# Reading a nanobody interface, swap by swap

Our target is a fluoroacetyl-CoA-specific thioesterase-like domain-containing protein from Candidatus Thermoplasmatota.

Target sequence: MLEPGLECEDEFLVTEKHAVDFMGGPGVLSTPSMISMMEEVAWACVEDKLPEGQTTVGVYVCVEHRKPALVGSTVRVKARLTEVQGRLLTFHVEVRLGEDIVGVGEHRRFVIDKDRFLASLR

Starting nanobody, numbered sequentially along the chain: QVQLQESGGGLVQPGGSLRLSCAASGLTSSYIVLGWFRQAPGKEREFVAMIRRYGGRTDYADSVKGRFTISRDNGKNTVYLQMDSLKPEDTAVYYCAAGRLGKLPATSEERYDSWGQGTQVTVSS

Folding the sequences together gives this model.
Amino acid sequence: MLEPGLECEDEFLVTEKHAVDFMGGPGVLSTPSMISMMEEVAWACVEDKLPEGQTTVGVYVCVEHRKPALVGSTVRVKARLTEVQGRLLTFHVEVRLGEDIVGVGEHRRFVIDKDRFLASLR
Amino acid sequence: QVQLQESGGGLVQPGGSLRLSCAASGLTSSYIVLGWFRQAPGKEREFVAMIRRYGGRTDYADSVKGRFTISRDNGKNTVYLQMDSLKPEDTAVYYCAAGRLGKLPATSEERYDSWGQGTQVTVSS
């Protein structure tokens, strides 16, 4: 059963594919890539705890990108389930580089039935 | 129970190419990193490449960057390692591995909790 308090984390190497360097300096982690990392950890955190045939889809993201993370550095990404309201799951998400908070915010995912969802797409 | 089976190894000349495959069975969606490691005779097993199932992010050991490409087949739970411009120093047993969420880097072999038996790649003239 999914209960508030569940916390998961992972580490990600920042690569050129997920960086921006338009100012001519070294590449730094882009906001979209930071959000993608947050989503991945939140998704994985609950995926094996769902009944067979179910998964989650993202429905909300509100985060602050506070500090840069250079290409070549490794960031730590945490997702903590803070609330369960029926099928709606709310996570606190955070990305750190050492002691620094690179980004932080809230992410929500909705539990769906895979077959039903795919059928609705036609 | 997760089972990983490598294939595609063999003997090849320097500058040649091989494509390794890793078929996975019993792999639940909680396994989020898939990787290749290799072990040459008398050496420790070393990281080669990894791919994340969500979003497809990849990483490579410096010694293979630009020559090797890791990929996956979304529908078959199969991971590939395309190895181009092979060198004698690439000679090793190549292992496929799968891991879950964890605090260890995906380049660390301890991050992975399921391993294949390995396939031999030999690069010689």

Every structure and binding verdict here comes from computation rather than experiment.

## 1. Y54D + T58Y + G102E

The predicted outcome of Y54D + T58Y + G102E is a large loss of binding. In our starting template, CDR2's Y54 hydrogen-bonds to the target's E39 and rests against E39, E40 and W43, while T58 and G102 only graze the target. The new design has no reliable pose. Adding two acids near an acidic surface may be the trouble, but we cannot separate the swaps.

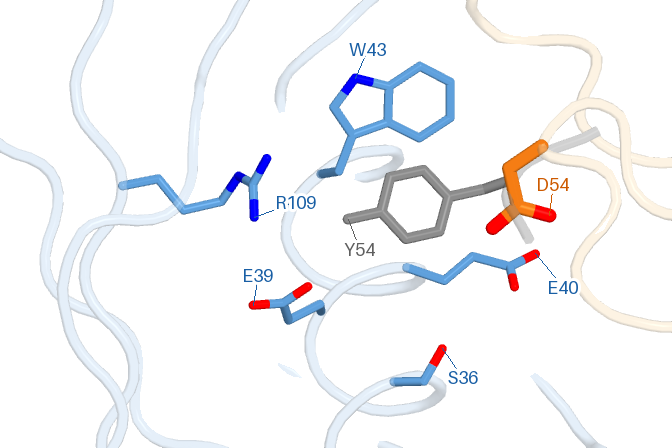
Y54D, laid onto the earlier pose near target E39, E40 and W43, with the old side chain gray, the new one orange and target residues blue. Each close-up shows one of several predicted models, with close polar atoms joined by dashes; only those that persist from model to model count as bonds in the text.

## 2. Y54F + R111K

Once Y54F + R111K is in the sequence, predicted affinity is about the same. Phenylalanine gives up the hydrogen bond to target E39 but keeps the ring's packing, and lysine in CDR3 preserves the salt bridge to target D10. So the ring and the charge seem to matter more than the exact residues. We keep the template.

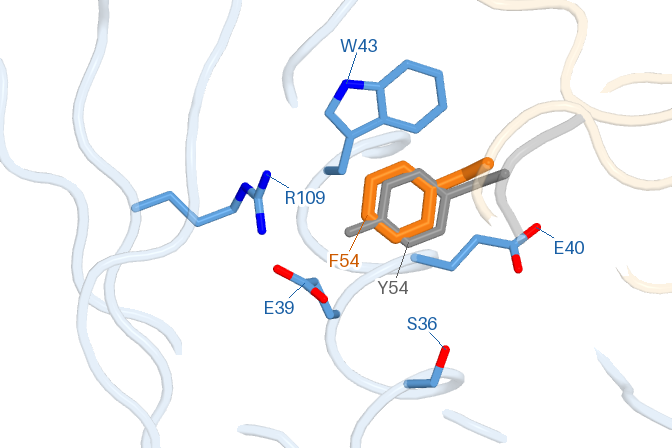
Y54F beside target E39, E40 and W43.

## 3. S30N + G102A

Variant S30N + G102A is predicted to lower affinity sharply. CDR1's S30 sits against the target's D48, and CDR3's G102 skims its E9–E11 strand. Modest as the swaps are, no dependable pose emerges. Both designs that replace G102 lose their pose, so the loop may need glycine's flexibility, though neither tests that alone.

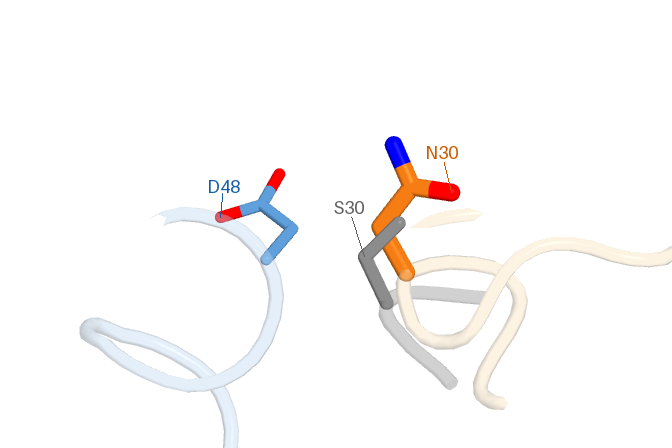
S30N beside target D48.

## 4. S29R + G55R + L104G

As a whole, S29R + G55R + L104G may well bind more tightly than the template, the prediction says. Where S29 merely leans on target E47, arginine forms a salt bridge with it and hydrogen-bonds to the backbone of E47, L50 and Q54. In CDR2, R55 creates a hydrogen bond to target S36 and a salt bridge to E39. In CDR3, G104 replaces a glancing contact with a backbone hydrogen bond to target E11. Any of these could contribute, and this becomes our template.

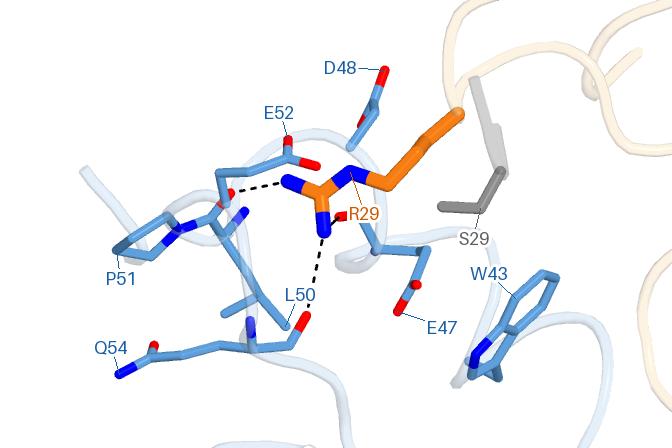
S29R among target E47, D48, L50 and Q54.

## 5. R52D + P105H

A quick look at R52D + P105H: it seems to hurt predicted binding. CDR2's R52 forms salt bridges with target D10 and E40, whereas aspartate loses both and puts a negative charge near E40. That repulsion plausibly outweighs the packing CDR3's H105 gains on target F12, L13 and T74. The template stays.

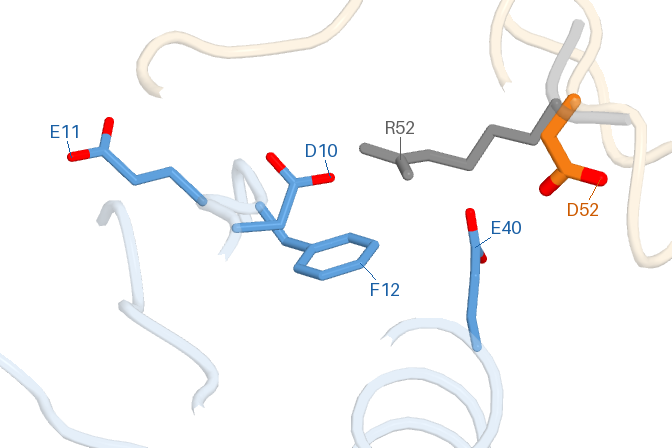
R52D near target D10, F12 and E40.

## 6. R53S

Under R53S, interaction with the target is predicted to be favoured. This CDR2 arginine has no lasting contact, and serine only brushes target W43, so the contacts don't explain the gain. Still, the swap is tested alone and earns the credit. We carry it forward.

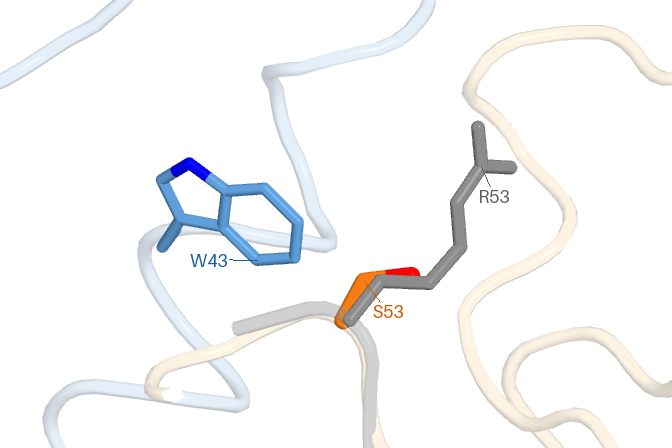
R53S beside target W43.

## 7. R57Q + P105L

The computed outcome of R57Q + P105L is an improvement. In CDR2, position 57 loses its hydrogen bond to target H18. But where P105 hardly reaches the target's strands, leucine settles against E11, F12, L13 and T74, and the binder's L101 gains contact with target C45. Better nonpolar packing is a reasonable guess at the cause. Both swaps join the template.

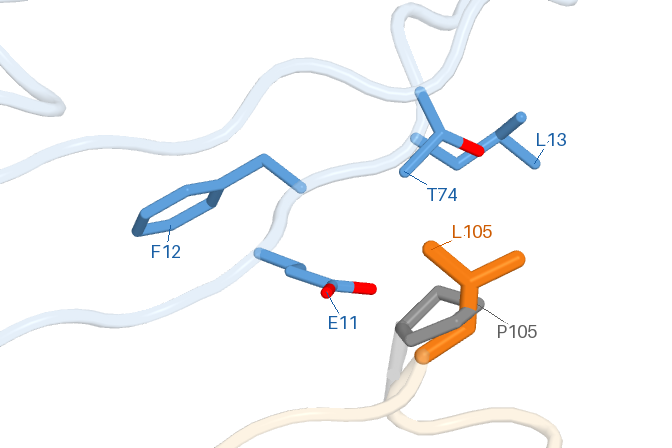
P105L against target E11, F12, L13 and T74.

## 8. R29S

Once R29S restores the original serine, expected affinity is lower. Serine still touches and hydrogen-bonds to target E47, but loses the bonds to the backbone of L50 and Q54. This single swap shows that arginine contributes here, probably through its reach, even with target K114 nearby. We keep R29.

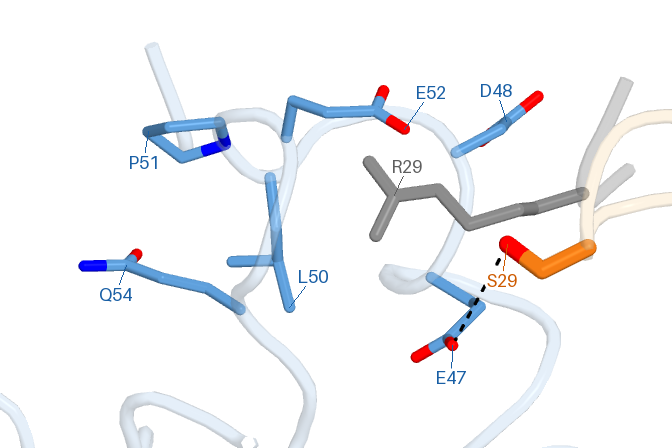
R29S near target E47, L50 and Q54.

## 9. R29P + R55G + G104L

Variant R29P + R55G + G104L is classed as strongly affinity-lowering in the prediction. Proline lies against target W43 and E47 but cannot donate arginine's hydrogen bonds. G55 loses a light touch on target S36, and L104 loses the backbone bond to E11. New bonds from the binder's T28 and S30 to target D48 apparently cannot compensate, so the template stands.

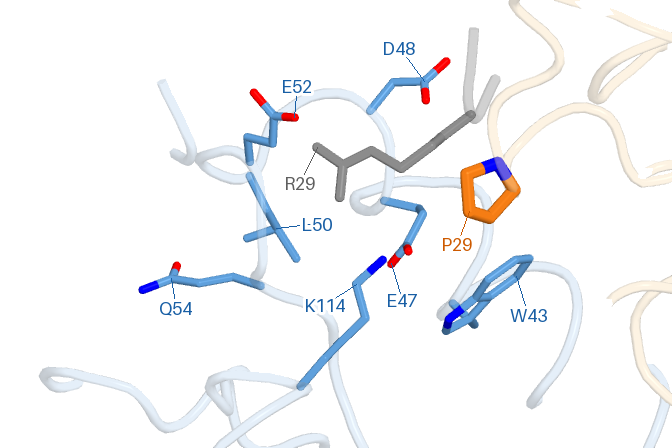
R29P near target W43, E47 and D48.

## 10. R29K + Y54I + G104I

Taken together, R29K + Y54I + G104I is expected to bind far less tightly than the template. Lysine keeps the charge at 29, yet here makes none of arginine's bonds to the target backbone. I54 still meets target E40 and W43 but lets go of E39, and I104 forfeits the bond to E11. Three sites suffer at once, so we cannot blame just one.

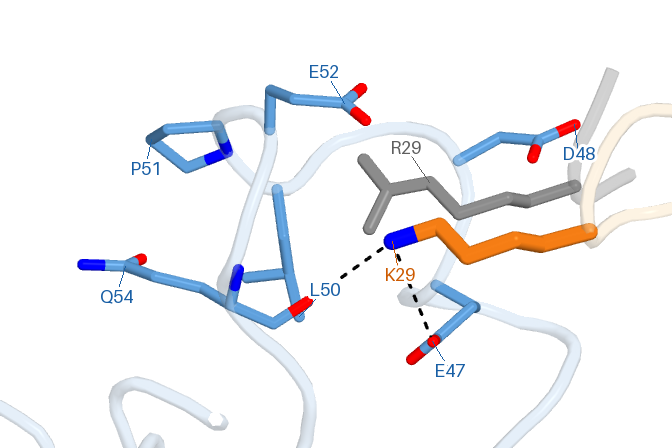
R29K near target E47, L50 and Q54.

## 11. R29T + R52A + S53F

A quick look at R29T + R52A + S53F: it seems binding-neutral in the model. Threonine keeps only packing on target E47 and D48, alanine drops the salt bridges to D10 and E40, and F53 only skims W43. New hydrogen bonds, from the binder's Y54 to target R109 and from Q57 to E40, may compensate, but the contacts don't fully explain the tie. The template is unchanged, though neither arginine looks indispensable.

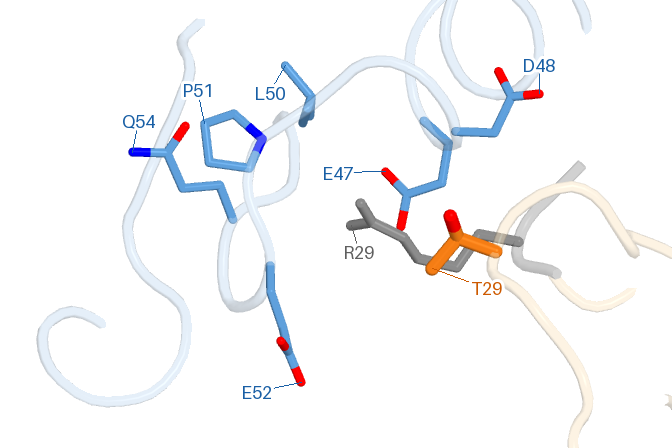
R29T beside target E47 and D48.

## 12. Y31I + I32V + Q57A

Under Y31I + I32V + Q57A, modelled interaction with the target is favoured. CDR1's position 31 makes no regular contact either way, V32 gives up packing on target W43 and A44, and A57 withdraws from S36 and E40. The gains appear elsewhere: the binder's R52 rests on target E40, and Y54 hydrogen-bonds to R109. Perhaps smaller side chains let their neighbours settle. This is our new template.

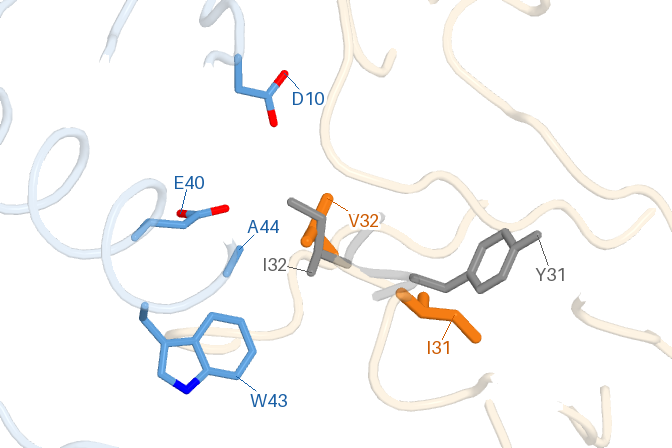
I32V and Y31I near target D10, E40, W43 and A44.

## 13. R29K + S30D + K103E

The predicted outcome of R29K + S30D + K103E is a loss. This time lysine does bond to the target backbone, at E47, L50, P51 and Q54, but lacks the salt bridge R29 now makes with E52. D30 presses an acid against target D48, and CDR3's E103 lies near E11. Poorer charge matching is a likely explanation, and we keep the template.

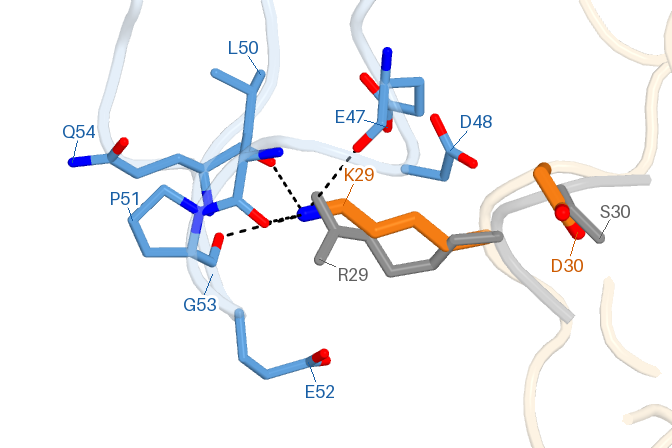
R29K and S30D near target E47, D48 and E52.

## 14. S53D + K103R + R111E

Once S53D + K103R + R111E is in place, predicted affinity is far lower. In the template, S53 now nestles against target W43, K103 grazes E9 and E11, and R111 pairs with D10. The variant cannot be placed with confidence. Reversing the charge opposite D10 is a natural suspect, though untested alone. The template holds.

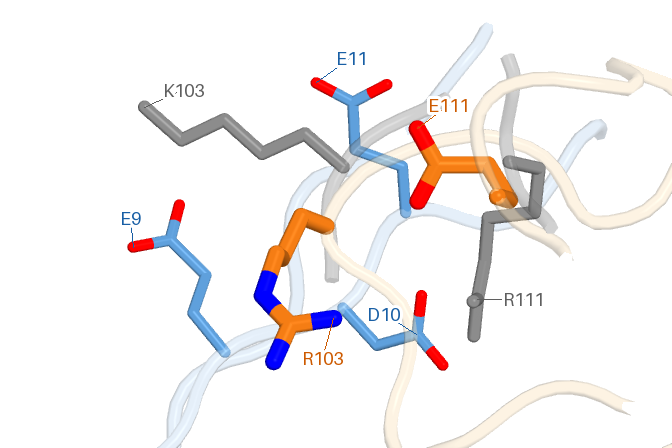
K103R and R111E near target E9, D10 and E11.

## 15. S53Y + Y54T + G104K

Variant S53Y + Y54T + G104K is computed to be strongly affinity-lowering. Y53 loses contact with target W43. T54 hydrogen-bonds to target E40 but gives up E39, W43 and R109. And K104, despite a charge that should suit target E11, loses the backbone bond there, hinting that backbone shape matters more than charge at this position. We discard all three swaps.

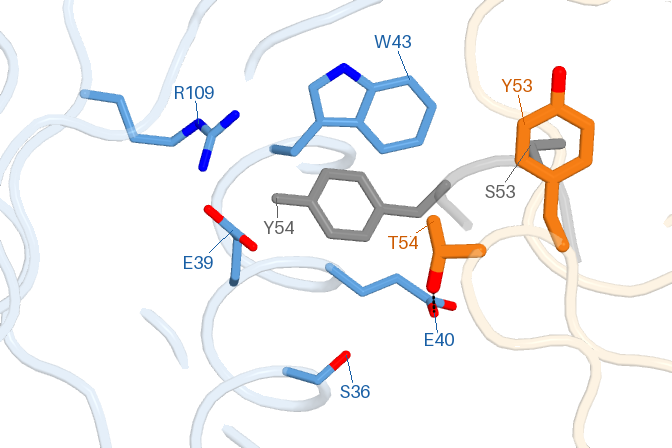
Y54T and S53Y near target E39, E40, W43 and R109.

## What this target wants

Our best is design 12, which carries S29R + Y31I + I32V + R53S + G55R + R57A + L104G + P105L. It has a confidently modelled interface and far better predicted binding than the start.

Final sequence: QVQLQESGGGLVQPGGSLRLSCAASGLTRSIVVLGWFRQAPGKEREFVAMIRSYRGATDYADSVKGRFTISRDNGKNTVYLQMDSLKPEDTAVYYCAAGRLGKGLATSEERYDSWGQGTQVTVSS

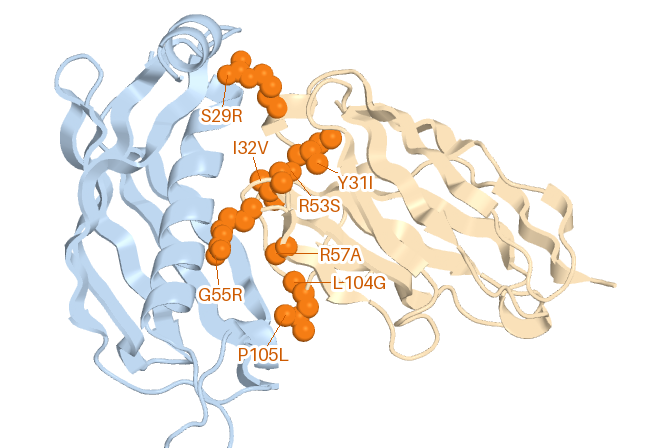
The final complex, target pale blue and binder pale orange, with side chains that differ from the start as orange spheres.

The predictions favor positive charge where it finds a partner on this acidic surface. The binder's R29 reaches target E52 and the backbone of E47 and L50, R52 bridges D10 and E40, and arginine or lysine at 111 meets D10. R55 adds a hydrogen bond to target S36. Arginine is no blanket answer, though: serine does better at 53, and the best design has alanine at 57.

They also favor an aromatic ring at binder position 54, against target E39, E40 and W43. Two CDR3 leucines supply nonpolar packing, L101 against target C8, V41, A44 and C45, and L105 against L13 and T74. Between them, glycine suits 104, where the backbone bonds to target E11, and is the safer choice at 102.

What should we avoid? Every design that adds an acid, replaces either of those glycines or removes the ring at 54 is predicted to bind worse. Those swaps all come in combinations, so treat them as warnings about patterns, with the individual causes still open.